# A minibinder on the strands and loops of a NUDIX hydrolase

The binder covered a patch of strands and adjoining loops on a NUDIX hydrolase from Pseudonocardiales. This surface mixed the nonpolar side chains of leucine, phenylalanine and proline with the positive charges of lysine and arginine.

Target sequence, possibly one domain of the full protein: MARMEYYHDVAAPRARELLPAAYAIVRNGLGQVLLVRRTDDGYWELPGGRVEVGESASAAAVREVAEEAGVTIKVTGLAGVYSDPGHVLAYPGANTAIYQQFAVCFHAFTPARNATPDQKETSAAAWCDPEHATRLVMHPAVRQRLTDALTDPHRAHFD

Starting binder, 85 residues: SEEKKEEIIELAEKTVGLVDADYKGEKASAAEAKELGKKYLELAKEFGLLYGFRQFVAHLSSPEYMKKLSPEFKKMVEELKKAGQ

In the starting complex, binder helix 1 lay along the target's Asn28, Leu30, Pro111 and Arg113, while helix 2 reached the backbone of target Gly29. Helix 3 crossed the target strands carrying Lys74, Thr76 and Phe109, and helix 4 also met that lysine.

Every structure and outcome here was computed, and none came from an assay. Each variant made one swap in the binder and was ranked against the design it came from, the best so far, called the incumbent.

## The flanks at target Lys74 and Arg113

With E64W, predicted binding dropped sharply. Binder Glu64, on helix 4, had formed a salt bridge with target Lys74. Tryptophan removed the negative charge and added a bulky ring, and either could have done the damage. The variant could not be placed reliably on the target, so there were no new contacts to interpret.

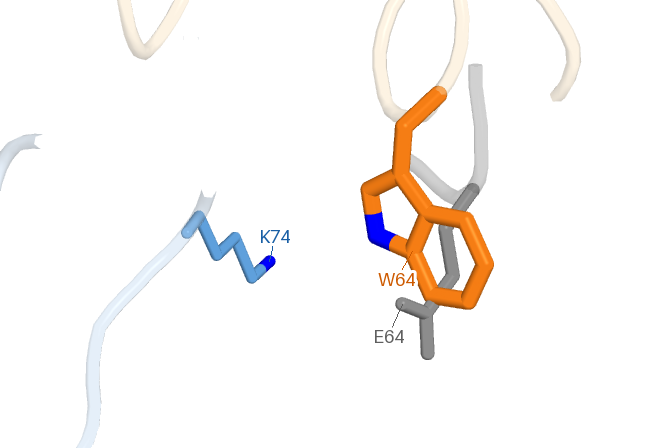
E64W beside target Lys74, with the old side chain in gray, the new one in orange and the target residue in blue. Throughout, dashed lines are the polar contacts of just the one model drawn; only those that persist from model to model count as bonds in the text.

For E13V, the modelled interface was far worse than the incumbent's. Binder Glu13, on helix 1, had both rested against target Arg113 and paired with its charge. Valine is short, uncharged and less suited to a helix, any of which may explain why no dependable binding arrangement emerged.

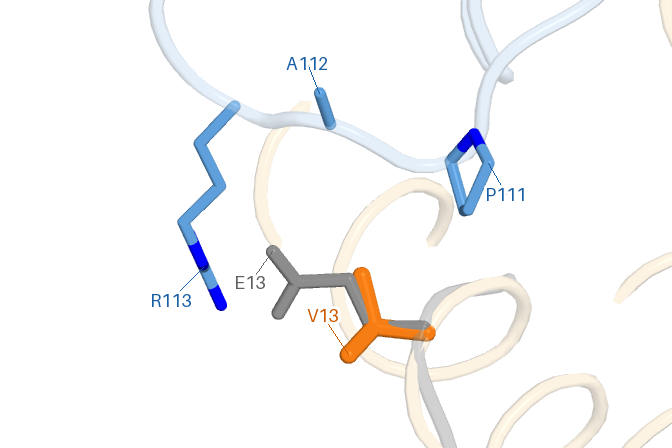
E13V laid onto the earlier design's pose, with target Pro111, Ala112 and Arg113.

Next came K5A, and predicted binding worsened. Binder Lys5 had leaned on target Leu30, and alanine still did. The losses lay elsewhere: binder Glu13 gave up both its packing and its salt bridge with target Arg113, and binder Gln55 came off target Phe109. Trimming the lysine may have altered how the binder sat.

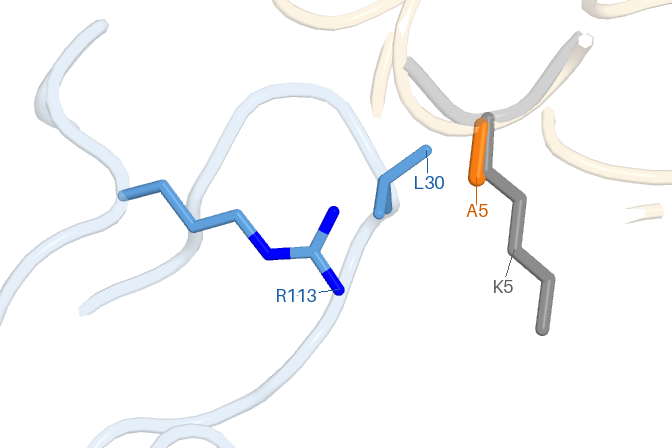
K5A with target Leu30 and Arg113.

Following H59N, the complex showed severely impaired binding in the prediction. Binder His59, on helix 3, had set its ring against target Lys74 and Phe109. With asparagine, the binder's position became uncertain, which suggested that a small polar amide could not stand in for the ring's broad face.

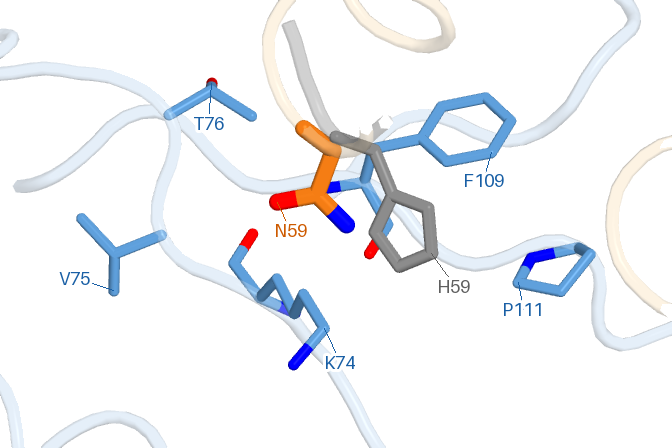
H59N laid onto the earlier design's pose, with target Lys74, Val75, Thr76, Phe109 and Pro111.

For the binder carrying E13T, the computed association was less favorable than the incumbent's. Threonine touched target Pro111 in place of Arg113, which picked up a salt bridge from binder Glu2. Binder Tyr51 also left target His154, and binder Gln55 lost its hydrogen bond to target Thr76. Together with the valine variant, this pointed to a preference for long, acidic glutamate over short, branched side chains at position 13. The starting design remained the incumbent.

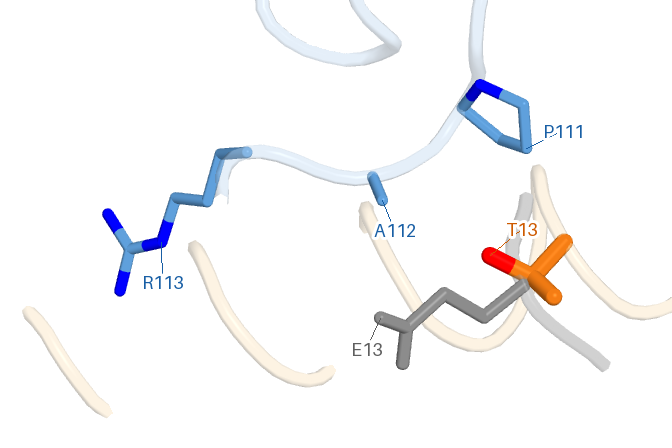
E13T with target Pro111, Ala112 and Arg113.

## From the target's Leu30 loop across to Phe109 and Lys74

I9L was notable because it improved predicted binding. Binder Ile9, on helix 1, had contacted target Asn28, Leu30 and Arg113. Leucine kept the first two and, in this model, exchanged Arg113 for target Gly29. It is the same size as isoleucine but branches farther from the backbone, which may have suited both the helix and the shape of the target loop. The swap was carried forward.

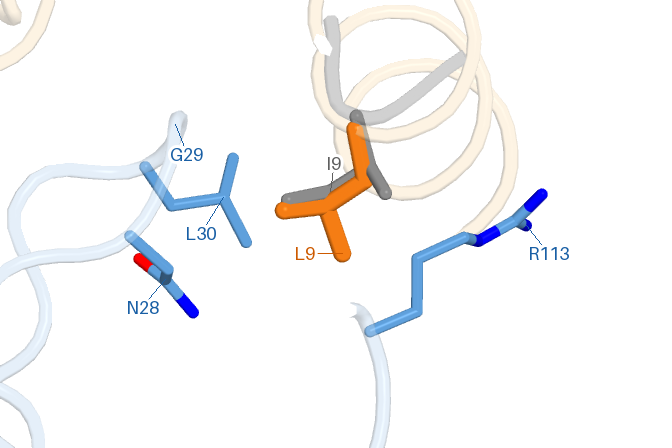
I9L with target Asn28, Gly29, Leu30 and Arg113.

Given E64Q, expected binding fell below that of the new incumbent. Glutamine has nearly the shape of glutamate without the charge, and it only grazed target Lys74 where there had been a salt bridge. Binder Tyr51 gained a hydrogen bond to target Arg27, but binder Glu13 stopped packing against target Arg113. Target Thr76 also lost its hydrogen bond with binder Gln55 and its contact with binder Ala58.

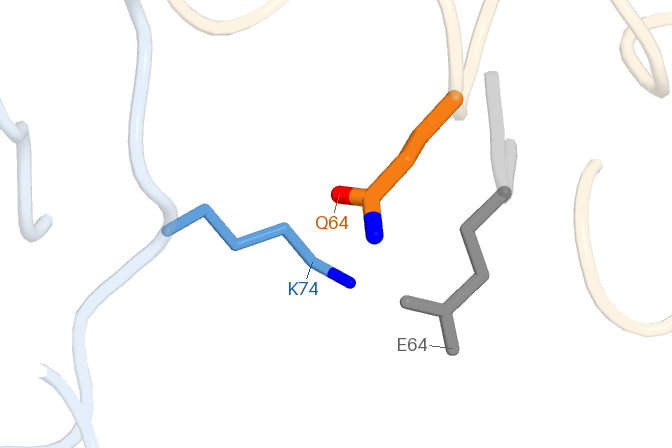
E64Q with target Lys74.

The predicted interface for F56D was much poorer than the incumbent's. Binder Phe56, on helix 3, had met target Phe109 in a contact between two aromatic side chains, and the aspartate variant yielded no trustworthy complex. A carboxylate is costly to take out of water and offers little nonpolar surface, so it was probably a poor partner for that ring.

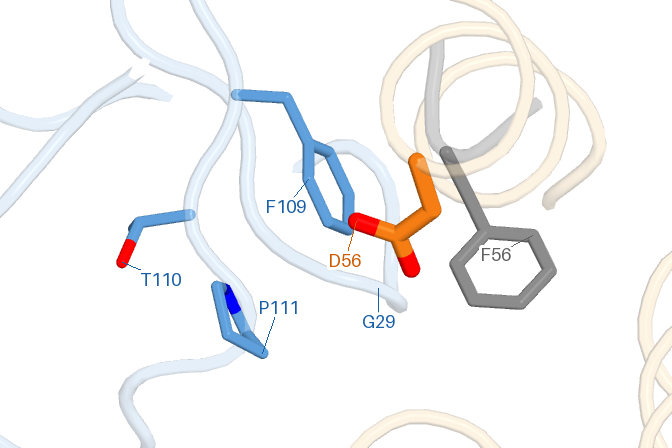
F56D laid onto the earlier design's pose, with target Gly29, Phe109, Thr110 and Pro111.

The next swap was S62E, and modelled binding worsened. Binder Ser62, in the loop before helix 4, had hardly reached target Lys74. Glutamate lay against the lysine, but the salt bridge from binder Glu64 disappeared. The second acid appeared to displace the existing charge pair without forming one of its own.

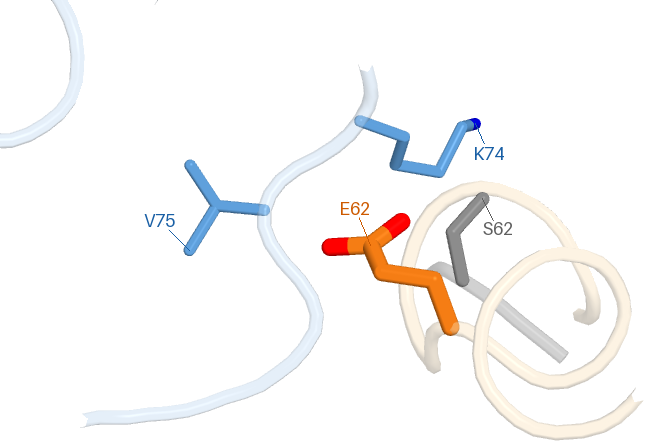
S62E with target Lys74 and Val75.

After H59Y, the complex showed improved predicted binding. Tyrosine kept the histidine's contacts with target Lys74 and Phe109 and extended to target Pro111. Set beside the asparagine variant, this suggested that position 59 rewarded an aromatic ring, and that a longer one covered more of the nonpolar patch. The incumbent now carried I9L+H59Y.

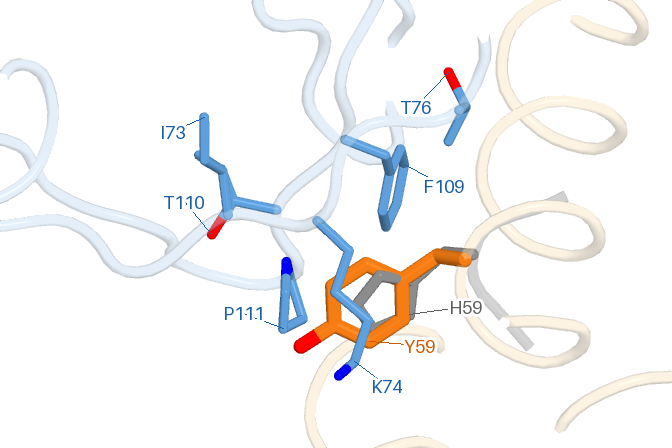
H59Y with target Ile73, Lys74, Thr76, Phe109, Thr110 and Pro111.

With Y65S in the binder, association was predicted to be weaker than the incumbent's. Binder Tyr65, on helix 4, had lain against target Lys74, whereas serine scarcely met it. The salt bridge from neighboring binder Glu64 was lost too. The ring may have supported the lysine's long carbon chain and held its charged tip near the acid.

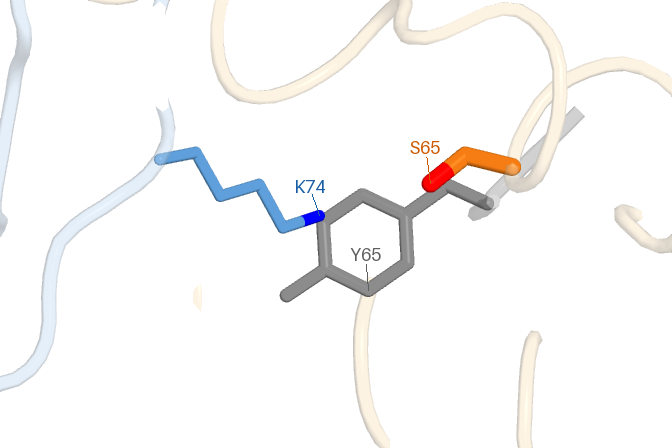
Y65S with target Lys74.

L9Y was notable because it impaired predicted binding. In the incumbent's model, binder Leu9 now touched target Arg113 as well as Asn28, Gly29 and Leu30. Tyrosine kept all of these but Gly29 and added hydrogen bonds to target Asn28 and Gln32. A close fit to the loop plausibly mattered more than the new hydrogen bonds, which must compete with water.

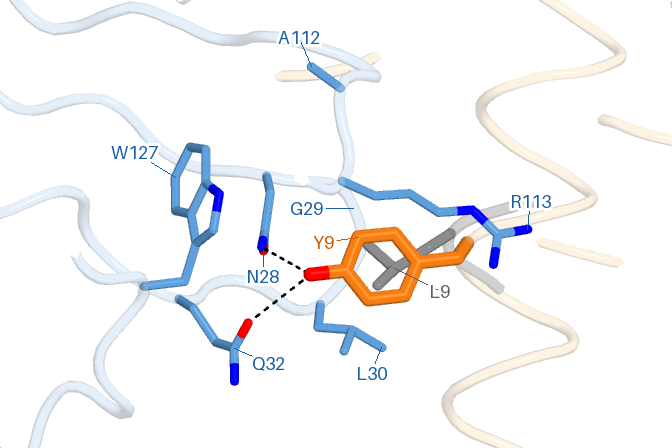
L9Y with target Asn28, Gly29, Leu30, Gln32, Ala112, Arg113 and Trp127.

## The target's polar side chains: Lys74, Thr76 and Arg113

When E64Q was tried again, this time on I9L+H59Y, computed binding dropped. Here glutamine did reach target Lys74, replacing the salt bridge with a hydrogen bond. Since glutamine fell short in both backgrounds and tryptophan fared badly too, the negative charge was the likeliest asset of binder Glu64.

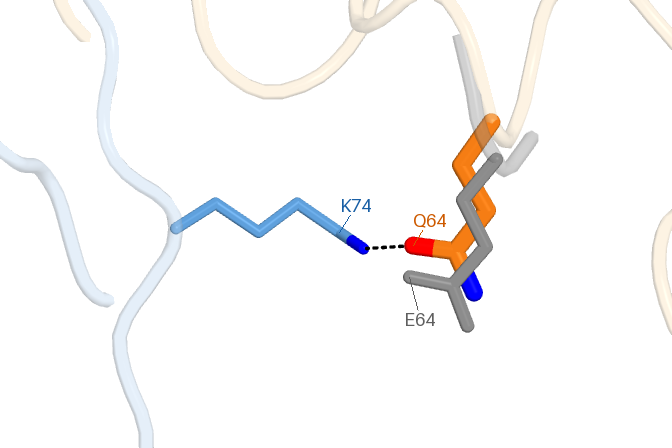
E64Q beside target Lys74.

For A58N, the interface was predicted to be worse than the incumbent's. Binder Ala58, on helix 3, had sat against target Thr76, and asparagine did the same, so the contacts did not explain the result. A larger polar group may have fitted less well, and asparagine also favors helices less than alanine does.

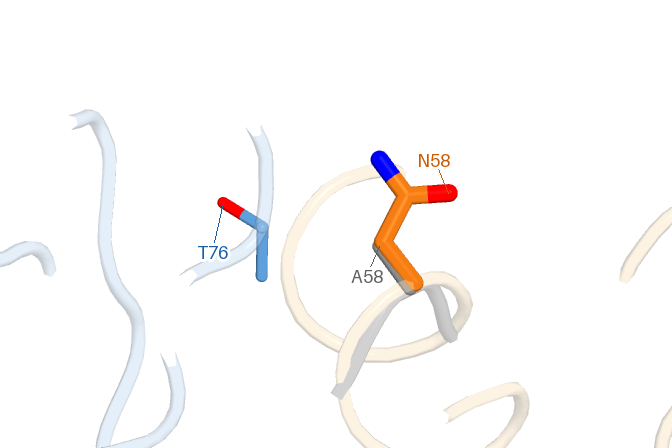
A58N with target Thr76.

In the case of E6D, predicted binding held about level. Binder Glu6, on helix 1, had formed a salt bridge with target Arg113, and the shorter aspartate preserved it. The flexible arginine apparently accommodated either length of acid. With no clear gain, the incumbent kept its glutamate.

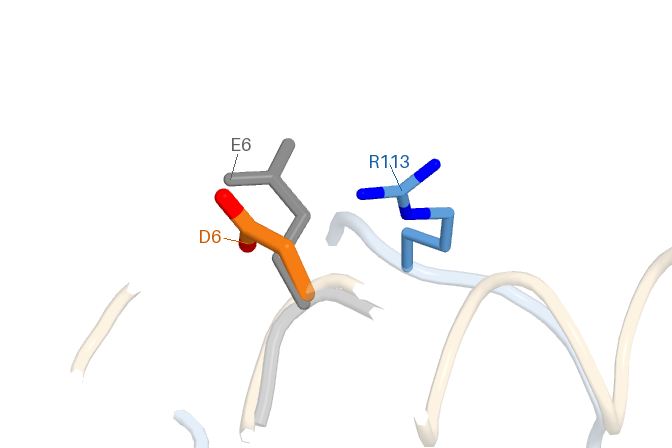
E6D with target Arg113.

## The target's loops at Gly29 and Pro111

Following G52I, the modelled complex showed improved binding. Binder Gly52, on helix 3, had only brushed target Gly31 and Phe109. Isoleucine settled against target Arg27, Gly29 and Gly31, although binder Tyr51 lost its own contact with that arginine. Glycines leave the target's backbone exposed, and the added nonpolar bulk probably filled a gap above it. The swap joined the incumbent.

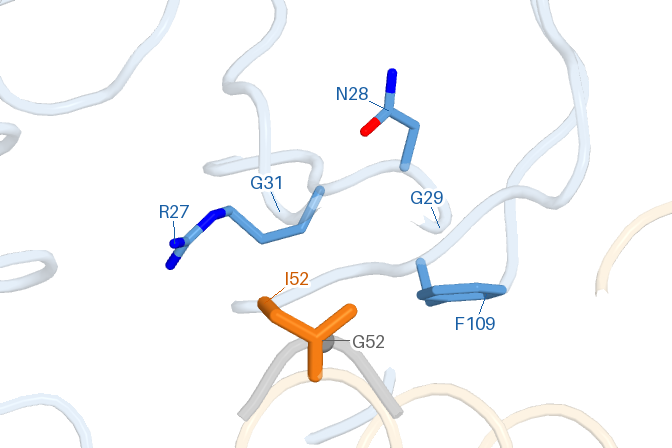
G52I with target Arg27, Asn28, Gly29, Gly31 and Phe109.

For the binder carrying V16F, predicted association was strongly disfavored relative to the incumbent. Binder Val16, on helix 1, had rested on target Pro111, as did phenylalanine. Elsewhere, binder Lys5 gained a salt bridge to target Asp129, but binder Tyr51 left target Pro153, binder Ala58 left target Thr76, and binder Glu64 lost its salt bridge to target Lys74. Such scattered changes suggested that the large ring shifted the whole binder.

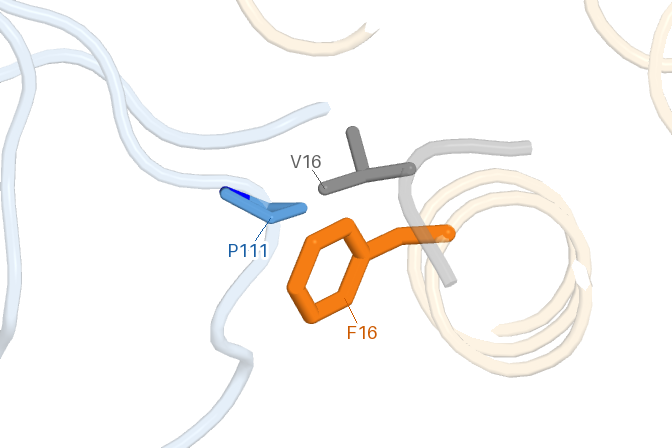
V16F with target Pro111.

## The whole interface

The best design overall carried I9L+G52I+H59Y and was predicted to bind far better than the start, with a confidently modelled interface.

Final binder: SEEKKEEILELAEKTVGLVDADYKGEKASAAEAKELGKKYLELAKEFGLLYIFRQFVAYLSSPEYMKKLSPEFKKMVEELKKAGQ

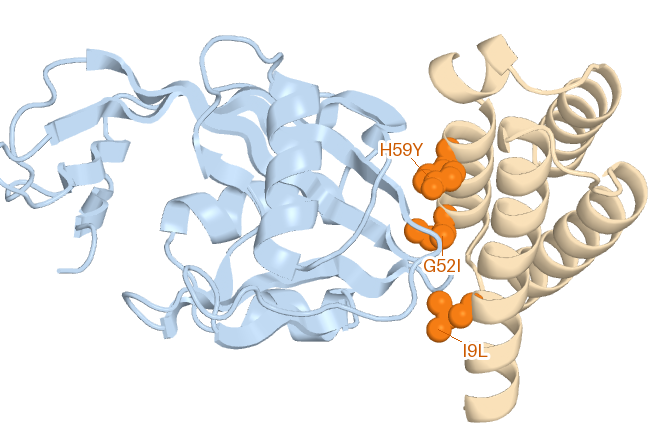
The final complex, with the target in pale blue, the binder in pale orange and the side chains changed by I9L+G52I+H59Y as orange spheres.

The predictions favored nonpolar side chains sized to the surface. Against the target's Phe109 and its surroundings, that meant aromatic rings at binder positions 56 and 59, with tyrosine the best tried at 59. Around the target's Gly29 loop, it meant leucine at binder position 9 and isoleucine at 52. Compact residues did better at binder positions 16 and 58, where valine met target Pro111 and alanine met target Thr76.

On the flanks, the predictions favored acids facing the target's positive charges. Target Arg113 paired with binder Glu13 and with either acid at binder position 6. Target Lys74 paired with binder Glu64, with the ring of binder Tyr65 alongside. Lysine also did better than alanine at binder position 5.

The binder swaps to avoid, by these predictions, were removing the charge at 13 or 64, trading the rings at 56, 59 or 65 for small polar or charged groups, adding an acid at 62, and putting large aromatics at 9 or 16.